How does a small helical protein hold on to a surface that mixes exposed hydrocarbon with long, charged side chains? It has to cover the nonpolar parts while giving the polar groups either a partner or access to water. Here the surface belongs to a UDP-N-acetylglucosamine kinase from Lachnospiraceae, and the binder is a 63-residue minibinder.

Target sequence: MKKFVIFAGVNGAGKTTLFQVGGSYADIPRVNIDEMVREEGSWKDKNLVTVIGKRAVKTVDMFLSQGVSFNQETTLCGRSIMNNIHKAKESGYEIEMFYVGLESPELAIQRVEKRVRDGGHGIPETDVRRRYDESINNLKEVIPVCNRIWIYDNSDQFRMIATFIDGKCVDKAENIPDWCAFLADYSV

Starting binder: MSEEALNLMEELKEFLDSVENGSSGLSEEEQFDELVSFLEKLMEAVQDDDEEFDKVFDEVISQ

The predicted pose of the binder on its target:
């Protein structure tokens, strides 16, 4: 059974922890744009970046045409990931998402700032805020499309908040964080 | 080449020009996501024909 597995979360949310929770789903082929850029050298070379974009598109197209199960790490922002989800669904894939969120964009900004102090790459605060909102909105939109979604919060300790199967909420924590207020629309 | 693919090629050229001259207003990550989105549409427009996709891509880049 072919699967498209998505490890998603806002900037600073701790998507690495999702890979641990994902178990064997983290061990299948991965579309990893950051790794492709790292292998080819530099974001400064516009022609090289364009070639990397071509390789990414052709890699996903190849996986879909061959029925290869694969995963992708994403903020769940932008058009490309939403396009891939729909294209995989149309190709008969099971779509499974592990999503981790944070209680506020301010916490996301703080987590990104800490990563910069620890030697990571920075992201402008305004971008973190925009992506925070966009990511959650896109999560809501993919609920009816995904076969399974596991939603986690990592504001304090990493914990499961809700599980969806085929658009229906089948499990929900007693304490729902405010960023998940939309879960009030779903009965278990 | 279909009319849809020709339109996408022109849009992609305009996008790449806006990135090169700095008028896009997008971060590097956003520019890459938009680029990939254009290329995904192009692949659909050429009905997943790898050779036609490569031909259109090469024409855009050579400009």
């Amino acid at each position: 059974m072919k699967k498209f597995v998505i490890f998603a979360g806002v900037n600073g949310a701790g998507k690495t922890t999702l890979f641990q929770v994902g178990g064997s789903y983290a061990d299948i082929p991965r579309v990893n744009i950051d790794e492709m850029v790292r292998e080819e050298g530099s974001w400064k070379d516009k022609n090289l970046v364009t070639v990397i974009g071509k390789r990414a598109v052709k890699t996903v197209d190849m996986f879909l045409s061959q029925g290869v199960s694969f995963n992708q790490e994403t903020t769940l922002c932008g058009r490309s990931i939403m396009n891939n989800i729909h294209k995989a669904k149309e190709s008969g894939y099971e779509i499974e998402m592990f999503y981790v969120g944070l209680e506020s964009p301010e916490l996301a900004i703080q987590r990104v700032e800490k990563r910069v102090r620890d030697g990571g790459h920075g992201i402008p605060e305004t971008d973190v805020r925009r992506r925070y909102d966009e990511s959650i909105n896109n999560l809501k939109e993919v609920i009816p499309v995904c076969n399974r979604i596991w939603i986690y919060d990592n504001s304090d300790q990493f914990r499961m908040i809700a599980t969806f199967i085929d658009g229906k909420c089948v499990d929900k924590a007693e304490n729902i964080p405010d960023w998940c207020a939309f879960l009030a629309d779903y009965s278990v | 080449m279909s009319e849809e693919a020709l339109n996408l090629m022109e849009e992609l050229k305009e996008f790449l020009d806006s990135v090169e001259n700095g008028s896009s207003g997008l971060s590097e990550e956003e520019q890459f996501d938009e680029l990939v989105s254009f290329l995904e549409k192009l692949m659909e427009a050429v009905q997943d024909d790898d050779e036609e996709f490569d031909k259109v891509f090469d024409e855009v880049i050579s400009q």

All structures and binding outcomes here come from computer prediction, and none from experiment. Each trial mutates the best design so far, called the reference, and is compared with it.

## Trial 1: Aromatic rings

Binder Leu16 grazes the target's Thr50, and Leu35 packs against it. Binder Glu30 pairs with target Arg130 near Asp127, and Asp54 pairs with target Lys54 and Lys58. What does Leu16Phe/Glu30Phe/Leu35Phe/Asp54Glu do?

The variant ranks worse, with no reliable placement on the target. Added bulk or the lost Arg130 salt bridge could be responsible, but the mutations cannot be judged separately.

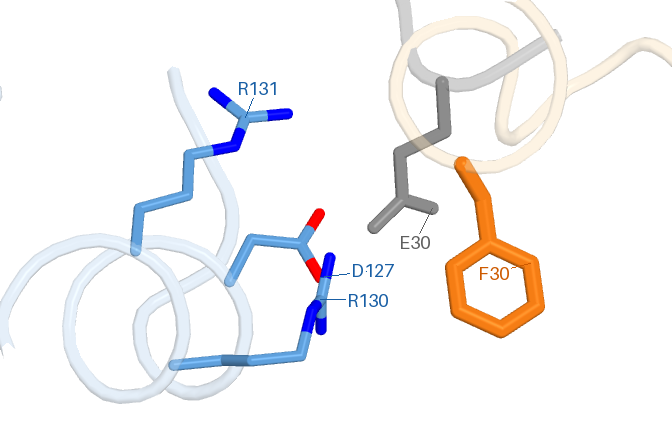
Glu30Phe laid onto the reference pose near target Asp127, Arg130 and Arg131, with the old side chain gray, the new one orange and target residues blue. Only one of the repeated predictions is pictured each time, with dashes for its possible hydrogen bonds; some don't hold up in repeat predictions, and the text doesn't count them.

## Trial 2: Position 54

Binder Asp54, on the third helix, forms salt bridges with the target's Lys54 and Lys58. How does Asp54Ala fare?

It scores below the reference, and its docking is uncertain. Alanine cannot pair with lysine, so the carboxylate probably helps anchor this helix.

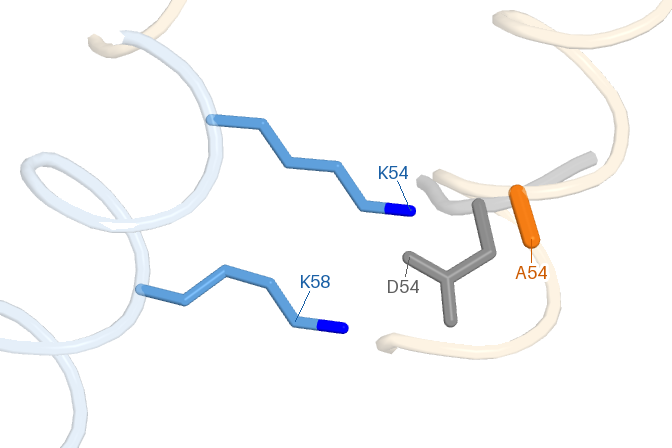
Asp54Ala laid onto the reference pose, with target Lys54 and Lys58.

## Trial 3: Along the second helix

Binder Glu29 pairs with target Arg131, Leu35 packs on target Thr50, Val36 rests on target Ser80, and Ser37 only brushes target Arg79 and Asn83. What follows from Glu29Asp/Leu35Ile/Val36Ile/Ser37Val?

The set is predicted to strengthen binding and becomes the reference. Asp29 pairs with both Arg130 and Arg131, though it lies near the target's Asp127. Ile35 keeps Thr50, Ile36 extends to target Gly53 and Val57, and Val37 packs on Arg79 and Ser80. Fuller packing and better charge pairing may both contribute, but no single mutation can take the credit.

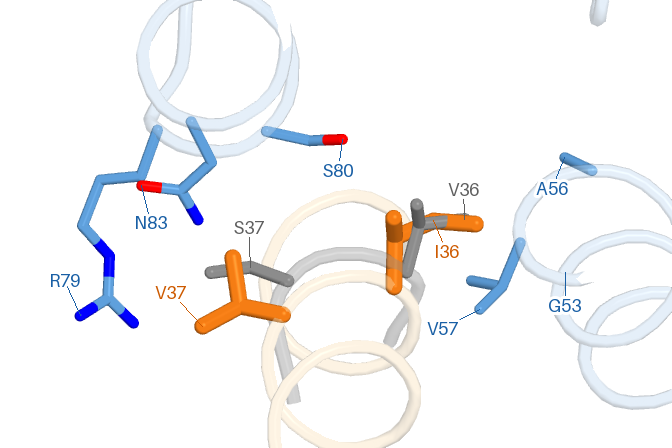
Val36Ile and Ser37Val among target Gly53, Val57, Arg79, Ser80 and Asn83.

## Trial 4: The nonpolar face

Binder Leu16 is at the edge of target Thr50. Ile36 covers the target's Gly53, Val57 and Ser80, Met43 its Val57 and Asp61, and Phe53 its Lys54 and Lys58. What is the effect of Leu16Phe/Ile36Val/Met43Thr/Phe53Tyr?

The design ranks far worse, and no dependable pose emerges. Shortening residues 36 and 43 may uncover Val57, although either new aromatic side chain could also be at fault.

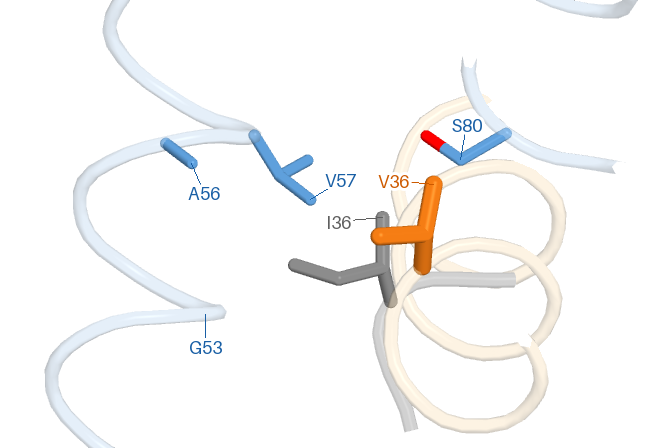
Ile36Val laid onto the reference pose, with target Gly53, Ala56, Val57 and Ser80.

## Trial 5: Acid to amide

Binder Glu40 packs on the target's Val57 and Ser80 and hydrogen-bonds to Ser80 and Asn83. What happens with Glu40Gln?

This variant is expected to be a stronger binder and is carried forward. Gln40 hydrogen-bonds to the target's Ser80 backbone, Asn83 and Asn84. An amide donates as well as accepts hydrogen bonds and costs less to bury than a carboxylate, which likely suits this neutral, polar patch.

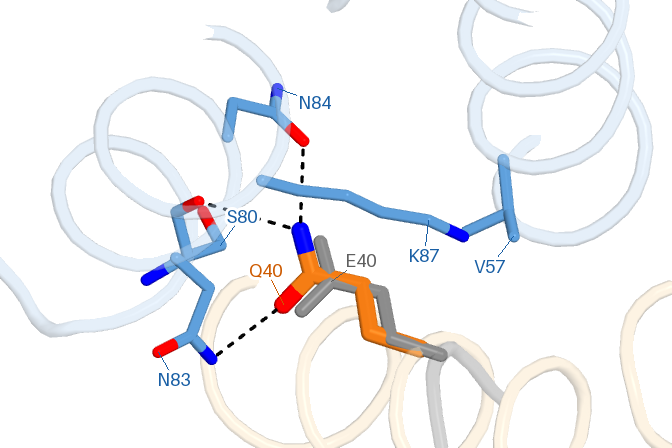
Glu40Gln beside target Val57, Ser80, Asn83, Asn84 and Lys87.

## Trial 6: Position 31

Binder Gln31 hydrogen-bonds to the target's Lys46. What does removing the side chain with Gln31Gly do?

The ranking is about the same, so the reference stays. Gly31 merely skims target Trp43, and nearby packing shifts. The hydrogen bond seems dispensable, perhaps because water can replace it.

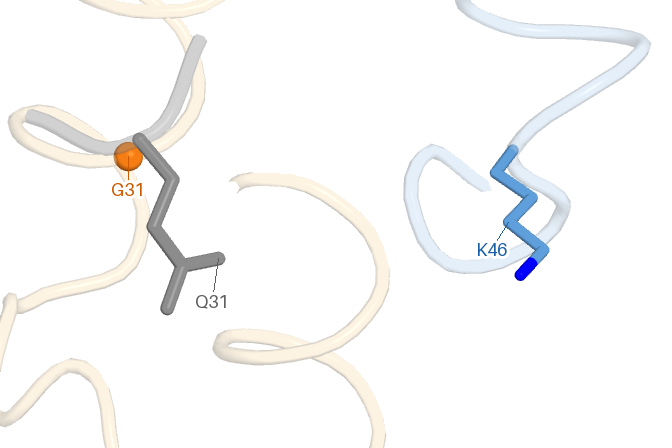
Gln31Gly near target Lys46.

## Trial 7: Polar side chains for leucines

Binder Leu16 lightly touches target Thr50, while Leu39 lies on target Gly53 and Val57. How does Leu16Thr/Leu39Asn compare?

It is predicted to bind far more weakly. Thr16 reaches target Lys46, but Asn39 keeps only Gly53, and binder Phe32 and Ile35 lose packing. An amide probably suits this nonpolar spot poorly, though Thr16 may share the blame.

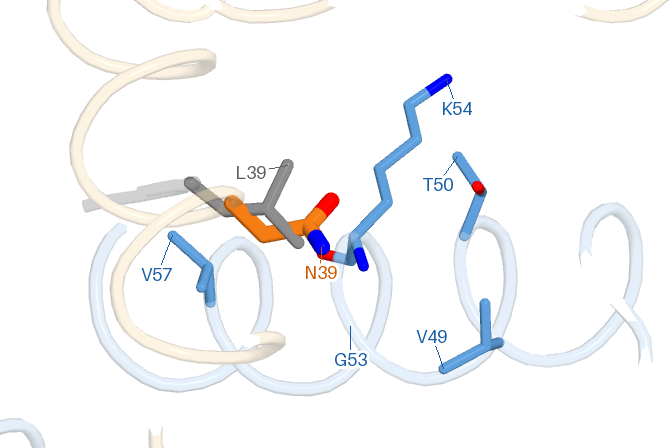
Leu39Asn with target Val49, Thr50, Gly53, Lys54 and Val57.

## Trial 8: Proline at position 31

Binder Gln31, the partner of target Lys46, sits early in the second helix. What about Gln31Pro?

The variant scores below the reference. Pro31 makes no lasting target contact, binder Asp29 stops packing on target Arg131, and Phe32 leaves target Gly53. Since glycine gives up the same hydrogen bond at no evident cost, proline's constraint on the backbone is the likelier cause.

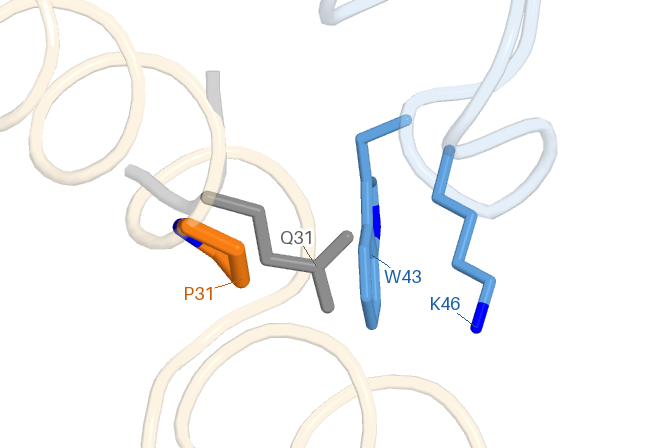
Gln31Pro near target Trp43 and Lys46.

## Trial 9: Position 41

Binder Lys41 lies close to the target's Arg79, positive beside positive. What comes of Lys41Tyr?

It ranks far worse. Tyr41 packs on target Cys77 and Gly78 and hydrogen-bonds to Glu134, but the binder now sits in a different pose. These contacts apparently do not make up for leaving the earlier arrangement.

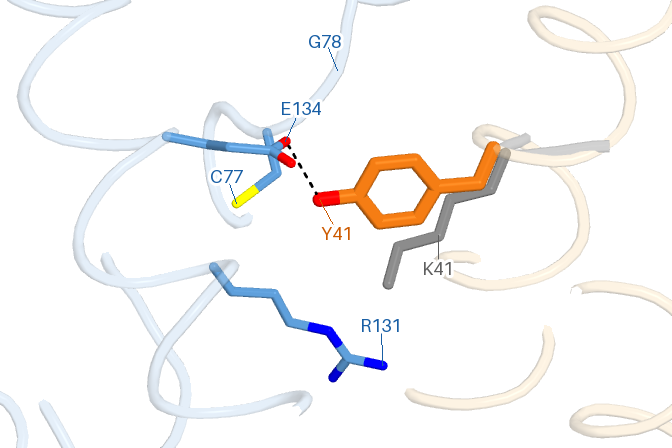
Lys41Tyr with target Cys77, Gly78, Arg131 and Glu134, the old binder laid onto the new pose.

## Trial 10: A shorter acid

Binder Glu30 packs and pairs with target Arg130, near the like charge of target Glu134. Does Glu30Asp change anything?

It scores level with the reference and is not kept. Asp30 retains the salt bridge and avoids Glu134, but the packing on Arg130 goes, as does binder Asp29's bridge to that arginine. Gains and losses may cancel.

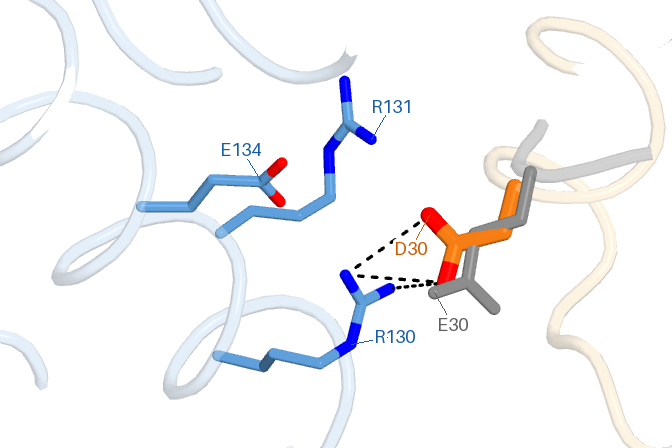
Glu30Asp beside target Arg130, Arg131 and Glu134.

## Trial 11: A ring at position 40

Binder Gln40 hydrogen-bonds with the target's Ser80, Asn83 and Asn84. How does Gln40Tyr do there?

Predicted binding is much weaker, with no well-defined pose. A rigid ring is probably too large for the space and unable to reproduce the amide's hydrogen bonds.

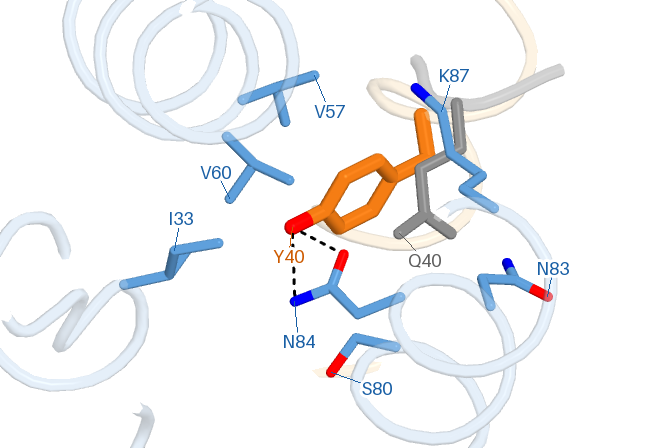
Gln40Tyr among target Val57, Ser80, Asn83, Asn84 and Lys87.

## Trial 12: A charge at position 39

Binder Leu39 covers target Gly53 and Val57, next to target Lys54. What results from Leu39Glu?

The design falls far below the reference and cannot be docked with confidence. Burying a carboxylate against glycine and valine likely costs more than a neighbouring lysine can repay.

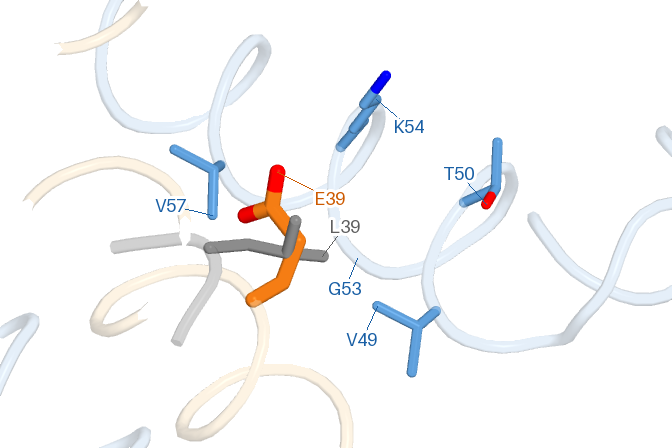
Leu39Glu with target Thr50, Gly53, Lys54 and Val57.

## Trial 13: Valine at position 39

Binder Leu39 again starts on target Gly53 and Val57. Where does Leu39Val land?

It is expected to be a weaker binder, though the drop is smaller than with glutamate. Val39 touches target Lys54 and Val57 but misses Gly53, as binder Phe32 now does too. Nonpolar character seems insufficient without leucine's reach.

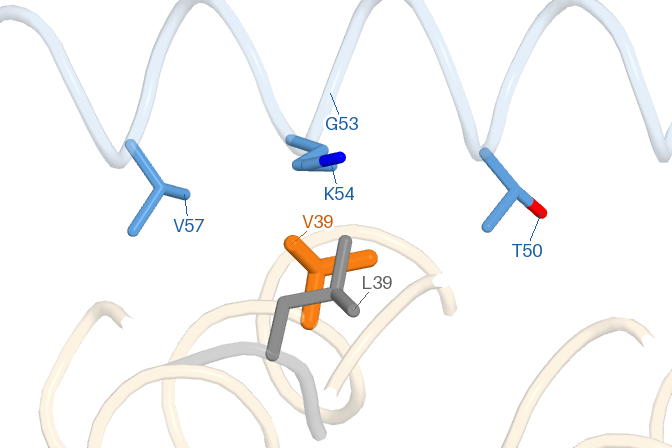
Leu39Val against target Thr50, Gly53, Lys54 and Val57.

## Trial 14: Both ends of the second helix

Binder Glu30 sits between target Arg130 and Glu134, while Glu44 has no persistent target contact. What does Glu30Gln/Glu44Asp bring?

The pair is predicted to bind more tightly and becomes the reference. Gln30 still packs on Arg130, giving up both the salt bridge and the repulsion from Glu134. Asp44 pairs with target Lys87, despite target Asp61 nearby, and binder Glu28 gains a bridge to target Lys44. Better charge placement is a plausible reason, but neither mutation is tested alone.

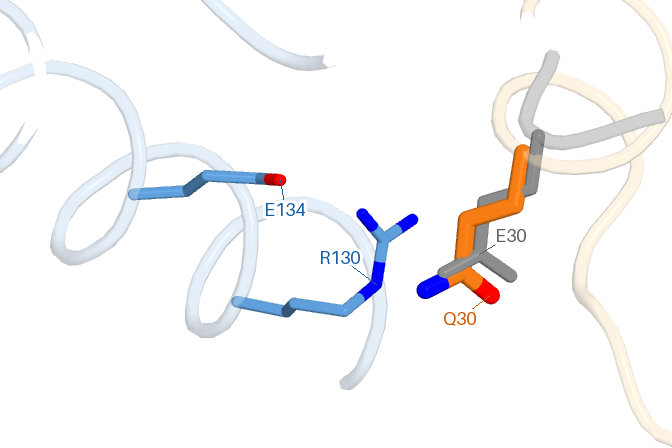
Glu30Gln near target Arg130 and Glu134.

## Trial 15: Position 50

Binder Asp50, on the third helix, forms salt bridges with target Lys54 and Lys58 and packs on the latter. What does Asp50Tyr do?

It ranks far worse, leaving the pose unresolved. Tyrosine can lie along a lysine chain but cannot balance its charge, which is probably what matters here.

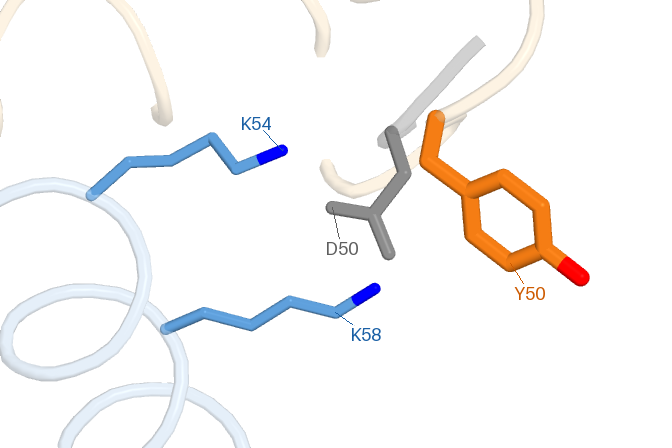
Asp50Tyr laid onto the reference pose, with target Lys54 and Lys58.

## Trial 16: Positions 18 and 50

Binder Ser18, on the first helix, makes no regular target contact, and Asp50 pairs with target Lys54 and Lys58. How does Ser18Lys/Asp50Tyr fare?

It too scores far below the reference, without a trustworthy pose. Asp50Tyr alone does as much, so little can be said of Lys18 except that it offers no rescue.

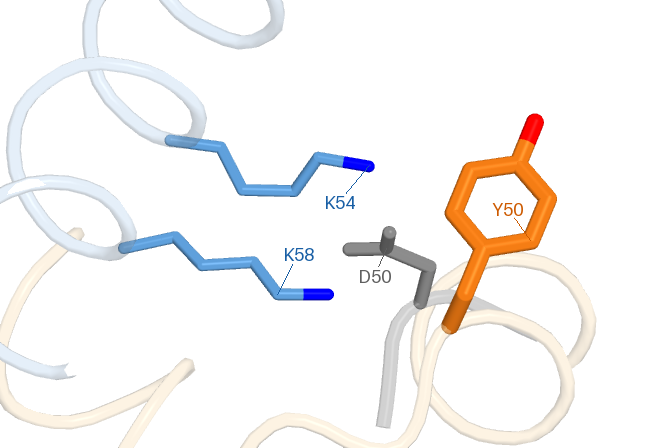
Asp50Tyr laid onto the reference pose beside target Lys54 and Lys58.

## Trial 17: Positions 48 and 50

Binder Asp48, in a loop, hydrogen-bonds through its backbone to target Lys58 and lies against the like-charged target Asp61. With Asp50 still paired to the lysines, what follows from Asp48His/Asp50Tyr?

The variant is expected to be a much weaker binder, and its placement is again unclear. Any relief of repulsion at position 48 apparently cannot offset the change at 50.

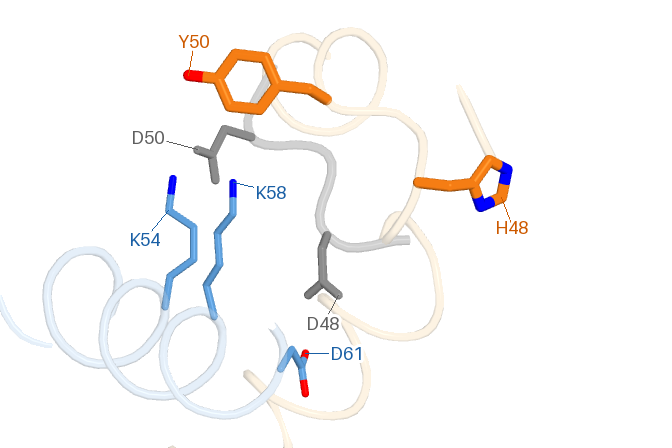
Asp48His and Asp50Tyr laid onto the reference pose, with target Lys54, Lys58 and Asp61.

## Trial 18: Position 38

Binder Phe38, on the second helix, has no sustained contact with the target. What does Phe38Tyr change?

The ranking hardly moves, and the reference stands. Tyr38 also stays clear of the target, so its hydroxyl presumably has little to affect.

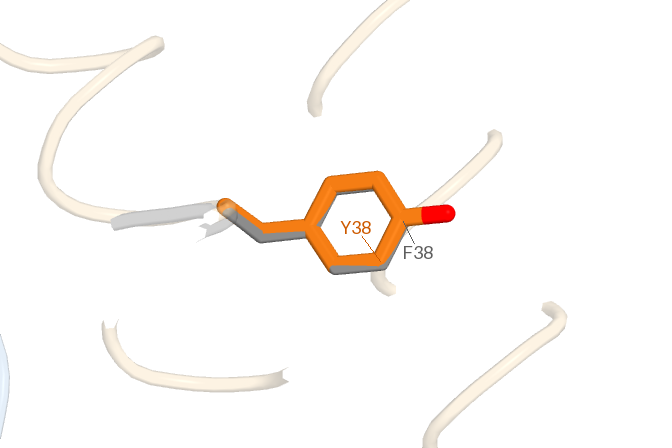
Phe38Tyr, with no target residue close enough to be drawn.

## What this target wants

The best design comes from trial 14 and carries Glu29Asp/Glu30Gln/Leu35Ile/Val36Ile/Ser37Val/Glu40Gln/Glu44Asp. It ranks far better than the start, and its interface is predicted with confidence.

Final binder: MSEEALNLMEELKEFLDSVENGSSGLSEDQQFDEIIVFLQKLMDAVQDDDEEFDKVFDEVISQ

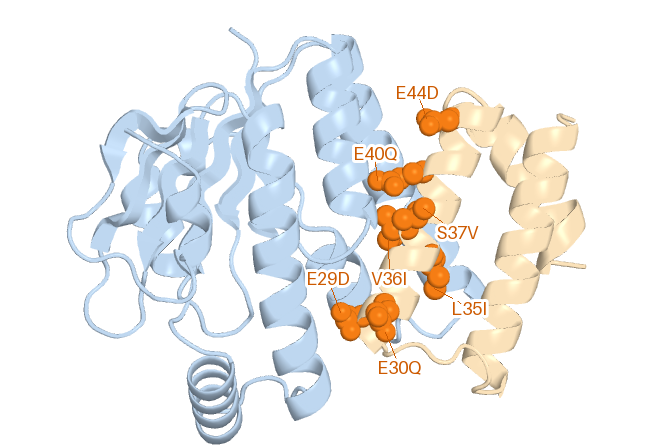
The final complex, with the target pale blue, the binder pale orange and side chains that differ from the start as orange spheres.

The predictions favor a nonpolar face on the binder's second helix. Phe32, Ile35, Ile36, Val37, Leu39 and Met43 cover the target's Ile33, Trp43, Val49, Thr50, Gly53, Val57 and Ser80. Only position 39 is tested singly, and it prefers leucine to a shorter or charged side chain. Beside this face, position 40 does best with glutamine, bonded to target Ser80, Asn83 and Asn84.

Around that center, the predictions favor acids facing the target's basic residues, most clearly binder Asp50 and Asp54 by target Lys54 and Lys58. Support for binder Asp29 by target Arg130 and Arg131, Asp44 by target Lys87, and a neutral Gln30 near target Glu134 comes only from combined mutations. Binder position 31 tolerates glycine and 38 tolerates tyrosine. The changes to avoid are proline at 31, tyrosine at 40, 41 or 50, and loss of the acid at 54.